# Nanobody variants against an Actinomycetes lipoprotein

The target is a periplasmic or secreted lipoprotein from Actinomycetes.

Target sequence: MTGEFPSLEARQLLRVLGRLGYRVTRQDGSSHRWLEADGRPRLRLAFHDRVTVGPGLVRQILVKQVGLTVEEALEVIHGD

Starting nanobody, numbered sequentially along the chain: QLQLVESGGGLVQPGGSLRLSCEASGFTVSKKATAWYRQAPGKQRELVAFITSEGYTNYADSVKGRFTISRDNAKNTVYLQMNSLRPEDTAIYYCAKLRYGNPRSGNNYWGKGTPVTVSS

Predicted starting complex, target first:
């Protein structure tokens, strides 16, 4: 499982979340963002735009926090 | 091939009920988000309700408390239970598969629709 997920730059992860319908609804400074999407849990991300987010955290955000299956998460990362 | 087949539409009096069905093939309703949309004559197609792969549901404000989306994974079917129907609910109702579970993605796959008429 740890080899299934790529690292993503924070900008790339925000694009992936945008595909799921997430929008930034509040930003506190340069690193704290609140994201909302219809029918999905609210997210709070606490990293700078240029940070590389490792595979474990990518998985945690998409699978544990958003609630996607691993298959769904990989589909949205790759743009299927 | 992906296919969505809606059924259960018809004529009904105000205050009445209908249950719409959407039988899916080519994908599994427990693994993909599915939605109901409707389009009244001369109006834009609008989202009514959707259910995510995890089972979370969301409803348009105009139907909250009256409509319920659900699914039967064994039959690969999504339902829309419509109660307390009003003349303004008159529309063709469409089942859709939502890309990424996102009703705003614009890349939905659509069924053929089932007409619902609510009148005295």
């Amino acid at each position: 499982m740890t080899g299934e997920f790529p690292s993503l730059e924070a900008r790339q992860l925000l694009r992936v979340l945008g595909r799921l319908g997430y929008r930034v609804t509040r930003q506190d400074g340069s690193s704290h963002r609140w994201l909302e999407a219809d029918g999905r849990p609210r997210l709070r991300l606490a990293f700078h735009d240029r940070v590389t987010v490792g595979p474990g955290l990518v998985r945690q955000i998409l699978v544990k926090q958003v609630g996607l299956t691993v298959e769904e998460a990989l589909e949205v990362i790759h743009g299927d | 091939q992906l296919q969505l087949v809606e059924s259960g539409g018809g004529l009904v009096q105000p205050g009445g009920s209908l249950r719409l069905s959407c039988e899916a093939s080519g994908f599994t309703v427990s693994k993909k988000a599915t939605a109901w949309y409707r389009q009244a004559p001369g109006k834009q197609r609008e989202l009514v309700a959707f259910i995510t792969s995890e089972g979370y549901t969301n409803y348009a404000d105009s139907v909250k408390g009256r409509f319920t989306i659900s699914r039967d994974n064994a039959k690969n079917t999504v339902y829309l239970q419509m109660n307390s129907l009003r003349p303004e609910d008159t529309a063709i109702y469409y089942c859709a598969k939502l890309r990424y579970g996102n009703p705003r993605s614009g890349n939905n796959y659509w069924g053929k629709g089932t007409p619902v008429t609510v009148s005295s």

All structures, and all judgements of whether a change strengthens, weakens or preserves binding, are computed rather than measured.

## Round 1: tyrosine 100 to phenylalanine, asparagine 102 to phenylalanine

These CDR3 changes are predicted to impair binding relative to the starting design, which remains the running best. Originally, the binder's Tyr100 lies against target Arg19, Leu20 and Val76 and hydrogen-bonds to the backbone of Gly79 and Asp80, while Asn102 bonds to the backbone of target Arg19. Phenylalanine lacks the polar groups for these bonds, which may explain why the variant cannot be placed reliably.

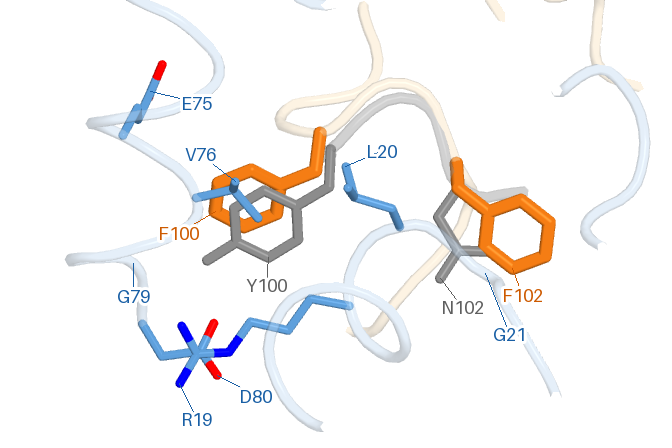
Tyrosine 100 and asparagine 102 to phenylalanine near target Arg19 and Asp80, with old side chains gray, new ones orange and target residues blue. The close-ups each come from a single predicted structure, whose polar contacts are dashed; some don't hold up in repeat predictions, and the text doesn't count them.

## Round 2: asparagine 102 to aspartate, arginine 104 to tyrosine

The modelled interface deteriorates with this CDR3 pair, which is dropped. Aspartate cannot donate a hydrogen bond to the backbone of target Arg19, and tyrosine cannot keep Arg104's salt bridge to target Asp38. With no dependable model of the complex, neither change can be singled out.

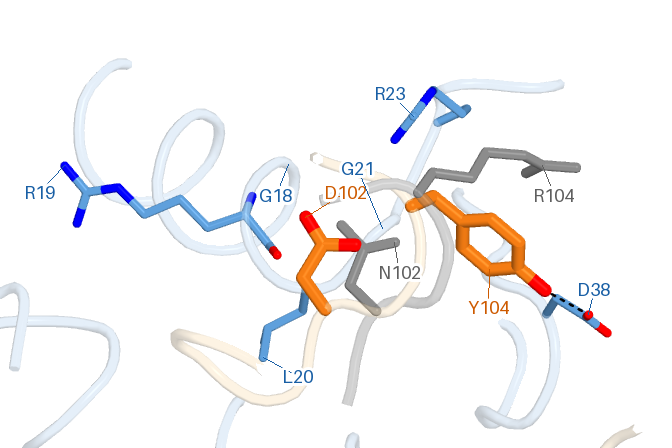
Asparagine 102 to aspartate and arginine 104 to tyrosine, near target Arg19, Arg23 and Asp38.

## Round 3: asparagine 102 to isoleucine

This single change is predicted to impair binding and is not kept. The variant's placement is uncertain. Isoleucine might suit the neighbouring target Leu20, but the site appears to prefer an amide that can bond to the Arg19 backbone.

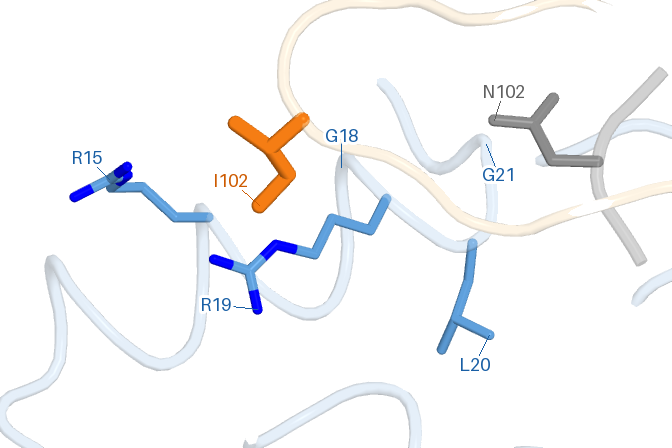
Asparagine 102 to isoleucine, overlaid on the earlier design's pose beside target Arg19 and Leu20.

## Round 4: phenylalanine 50 to histidine

Predicted binding is essentially unchanged by this CDR2 change, so the running best stands. Phe50 rests on target Asp38 and Gly39, whereas histidine contacts Asp38 and hydrogen-bonds to its backbone. Packing seems to be traded evenly for a polar contact.

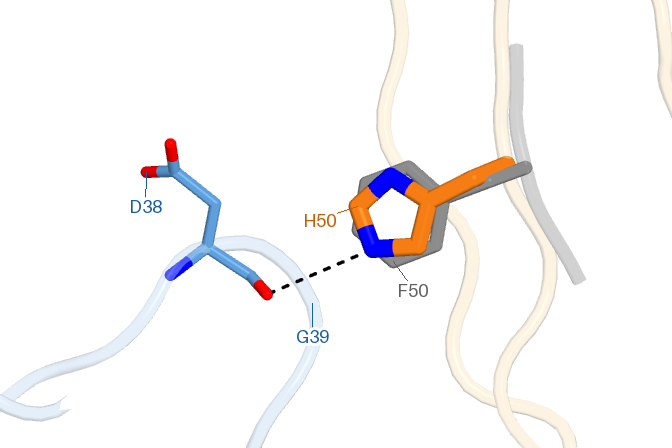
Phenylalanine 50 to histidine, beside target Asp38 and Gly39.

## Round 5: glutamate 54 to aspartate, arginine 99 to glutamate

Together, these CDR2 and CDR3 changes are predicted to impair binding and are discarded. Glu54 touches target Gly67 near the like-charged Glu72, and Arg99 bonds to the backbone of target Gly79 and Asp80. No reliable arrangement emerges for the variant, plausibly because it keeps one acid and adds another facing an acidic surface.

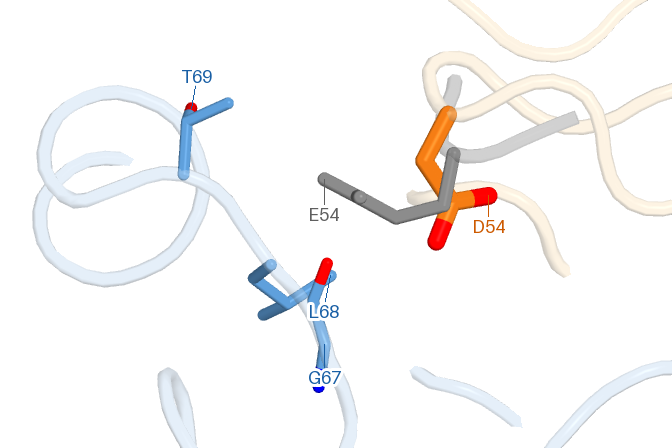
Glutamate 54 to aspartate, near target Gly67, Leu68 and Thr69.

## Round 6: glutamate 54 to asparagine, arginine 104 to tyrosine

The modelled interface improves greatly, and this variant becomes the running best. Asn54 keeps the contact with target Gly67 without placing a negative charge near Glu72. Tyr104 replaces the salt bridge to target Asp38 with a hydrogen bond and packing, and removes a positive charge near Arg23. The binder's Lys32 also gains a salt bridge to target Glu71. Relief of charge repulsion is a likely explanation, though each change's share is unknown.

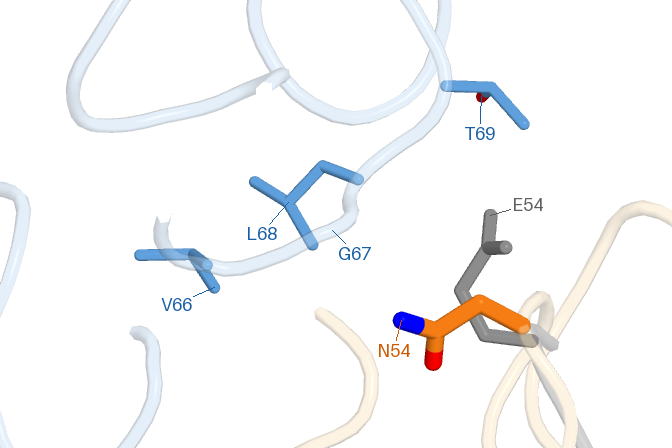
Glutamate 54 to asparagine, beside target Val66 to Thr69.

## Round 7: lysine 32 to arginine, phenylalanine 50 to histidine

This pair is predicted to improve binding, and both changes are carried forward. In CDR1, Arg32 retains lysine's salt bridges to Glu71 and Glu75 on a target helix and adds packing against Glu71 and Glu72. His50 only grazes target Asp38 and Gly39. Since histidine alone was neutral in round 4, arginine's broader charged group is the likelier contributor, although it is not tested alone.

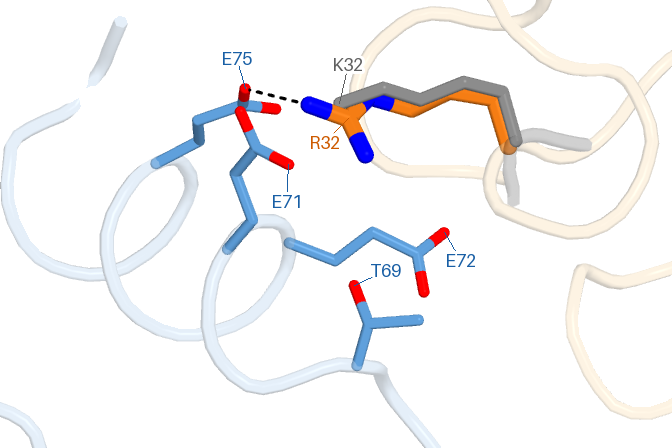
Lysine 32 to arginine, facing target Glu71, Glu72 and Glu75.

## Round 8: arginine 32 to methionine, asparagine 54 to serine

The modelled interface deteriorates sharply, and the running best is retained. Methionine has no charge to pair with target Glu71 and Glu75, and serine has less reach toward Gly67. Either could matter, but the variant has no trustworthy pose to inspect.

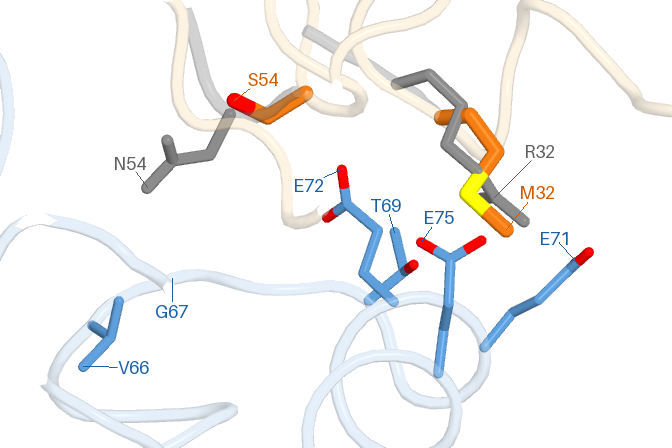
Arginine 32 to methionine and asparagine 54 to serine, near target Gly67, Glu71 and Glu75.

## Round 9: arginine 32 to asparagine, asparagine 54 to tryptophan

These changes are predicted to impair binding severely and are set aside. The complex again cannot be modelled with confidence. Asparagine cannot form Arg32's salt bridges, and tryptophan may be too bulky for the target loop around Gly67.

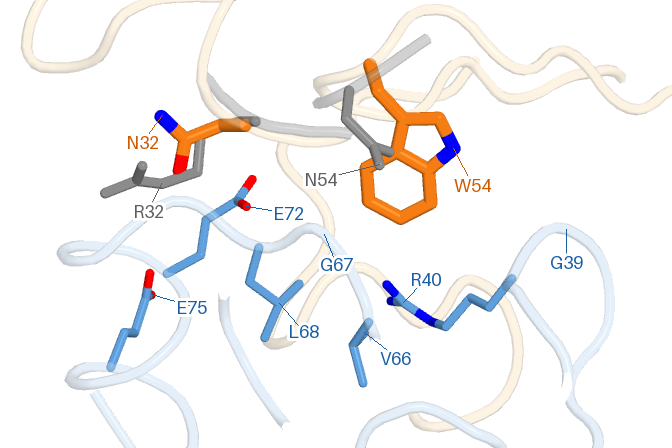
Arginine 32 to asparagine and asparagine 54 to tryptophan, near target Gly67, Glu72 and Glu75.

## Round 10: asparagine 58 to serine, arginine 99 to tyrosine

The modelled interface deteriorates greatly, so neither change is kept. In CDR2, Asn58 sits against target Asp38 and Gly39, which the shorter serine scarcely reaches. Tyr99 bonds to the backbone of target Asp80, where Arg99 in the running best bonds to that of Gly79. These modest shifts do not fully explain so large an effect.

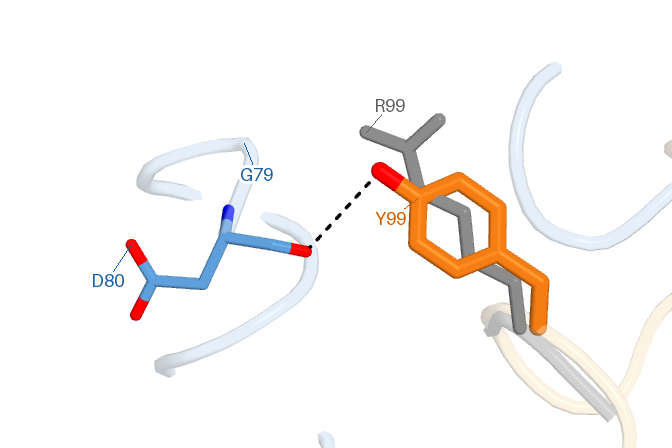
Arginine 99 to tyrosine, beside target Gly79 and Asp80.

## Round 11: threonine 52 to glutamine

This CDR2 change is predicted to improve binding and joins the running best. Thr52 only brushes target Gly39, whereas the longer glutamine lies against Arg40. The binder's His50 now also packs against target Asp38 and bonds to its backbone, suggesting that the extra reach seats CDR2 better on this loop.

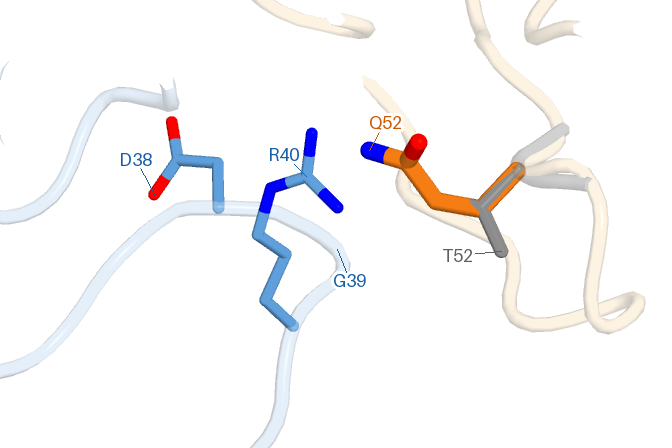
Threonine 52 to glutamine, beside target Asp38, Gly39 and Arg40.

## Round 12: arginine 32 to asparagine, serine 53 to alanine

The pair is predicted to impair binding greatly and is dropped. Asn32 makes no lasting contact with the target, and alanine loses the hydrogen bond from Ser53 in CDR2 to target Glu72. Both changes thus remove polar contacts with the same acidic helix. The binder's Tyr100 also shifts its packing from target Asp80 to Glu75.

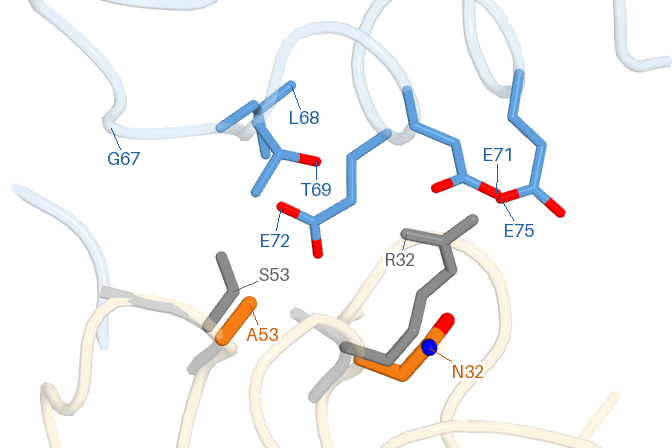
Arginine 32 to asparagine and serine 53 to alanine, near target Glu71, Glu72 and Glu75.

## Round 13: arginine 32 to asparagine, glutamine 52 to methionine

Here the modelled interface deteriorates severely, leaving the running best in place. Asn32 loses the salt bridges and only skims target Glu72. Met52 still lies against target Arg40, so any cost of losing glutamine's polarity is not evident from the contacts.

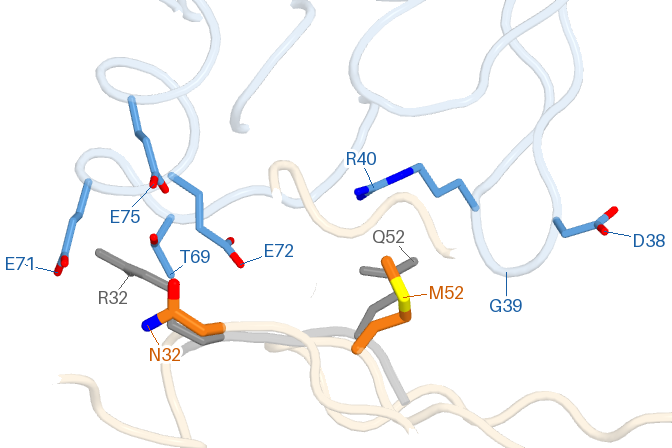
Arginine 32 to asparagine and glutamine 52 to methionine, near target Arg40 and Glu72.

## Round 14: arginine 32 to asparagine, tyrosine 100 to asparagine

This combination is predicted to impair binding sharply and is discarded. Asn32 again hardly reaches the target helix. Asn100 keeps its backbone hydrogen bond to target Arg40 and its contact with Val76, but loses Arg19, Gly79 and Asp80. Spanning this site probably takes tyrosine's ring and hydroxyl.

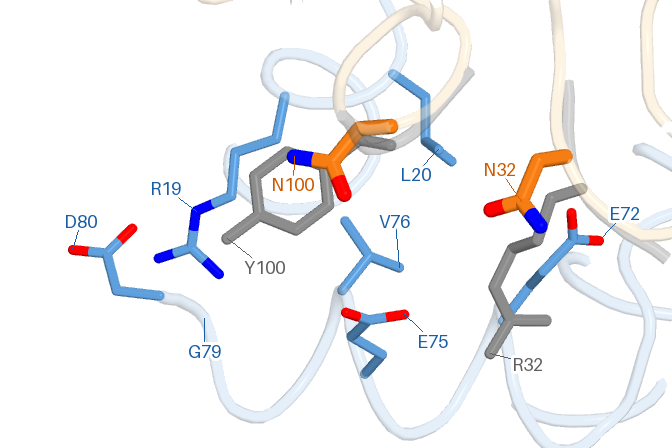
Arginine 32 and tyrosine 100 to asparagine, near target Arg19, Glu72, Val76 and Asp80.

## Round 15: arginine 32 to tyrosine, asparagine 102 to tyrosine

The modelled interface deteriorates greatly, and the pair is not kept. Tyr32 rests on target Glu72 and Glu75 without salt bridges, while Tyr102 contacts target Leu20 and Gly21 but loses the bond to Arg19. The binder's His50 and Gln52 also lose hold of target Asp38 and Arg40. New contacts from its Lys31 to target Thr69 and Glu71 apparently fail to compensate.

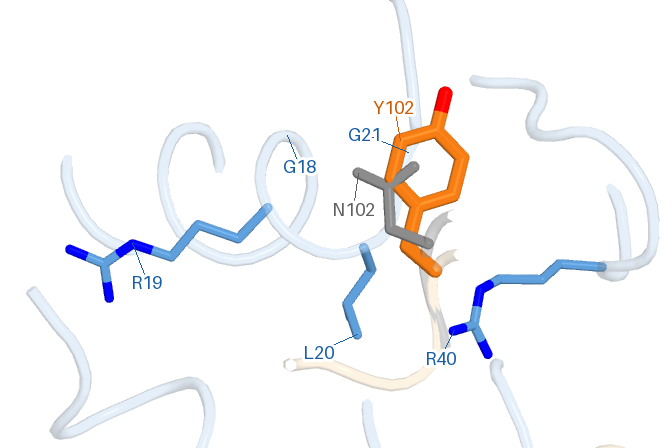
Asparagine 102 to tyrosine, near target Arg19, Leu20 and Gly21.

## Round 16: arginine 32 to asparagine

Alone, this change is predicted to impair binding, and arginine stays. The salt bridges to target Glu71 and Glu75 give way to a glancing contact with Glu72. The predicted loss is smaller than in rounds 12 to 14, which suggests that the accompanying changes at binder positions 53, 52 and 100 each carried a cost too.

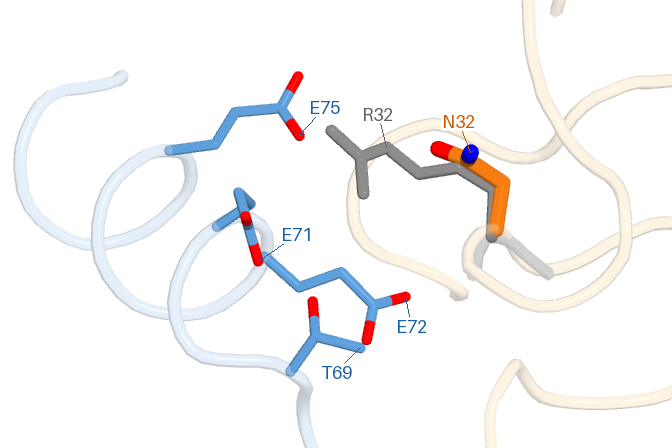
Arginine 32 to asparagine, facing target Glu71, Glu72 and Glu75.

## Round 17: arginine 99 to lysine

The modelled interface holds about steady, and the running best is unchanged. Lysine loses Arg99's hydrogen bonds to the backbone of target Gly79 and Asp80, keeping only marginal contact with Asp80. Those bonds appear dispensable, at least when the positive charge remains.

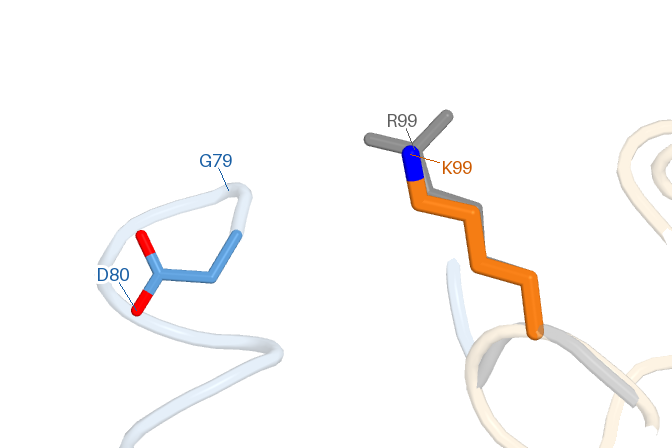
Arginine 99 to lysine, beside target Gly79 and Asp80.

## The overall best design

The best design is that of round 11, predicted to bind far better than the start, with a confidently modelled interface. It combines lysine 32 to arginine, phenylalanine 50 to histidine, threonine 52 to glutamine, glutamate 54 to asparagine and arginine 104 to tyrosine.

Final sequence: QLQLVESGGGLVQPGGSLRLSCEASGFTVSKRATAWYRQAPGKQRELVAHIQSNGYTNYADSVKGRFTISRDNAKNTVYLQMNSLRPEDTAIYYCAKLRYGNPYSGNNYWGKGTPVTVSS

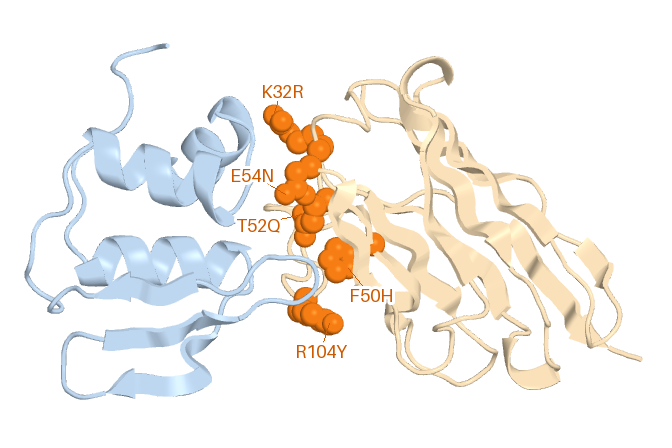
The final complex, with the target pale blue, the binder pale orange and side chains that differ from the start as orange spheres.

## What this target wants from a binder

Against the target's acidic helix (Glu71, Glu72 and Glu75), the predictions favor a long, positive side chain at binder position 32, preferably arginine, with a hydrogen-bonding serine at 53 and a neutral asparagine at 54.

Along the target loop from Asp38 to Arg40, they favor polar side chains long enough to pack: glutamine at binder position 52 and, on evidence from paired changes, asparagine at 58 and tyrosine at 104. Position 50 tolerates phenylalanine or histidine.

Where the target exposes backbone at Arg19, Gly79 and Asp80, they favor hydrogen-bond donors, namely the binder's Asn102 and Tyr100, with either arginine or lysine at 99.

The predictions argue against neutralizing position 32, placing like charges near target Glu72 or Arg23, and trading the hydrogen bonds of positions 100 and 102 for hydrophobic bulk.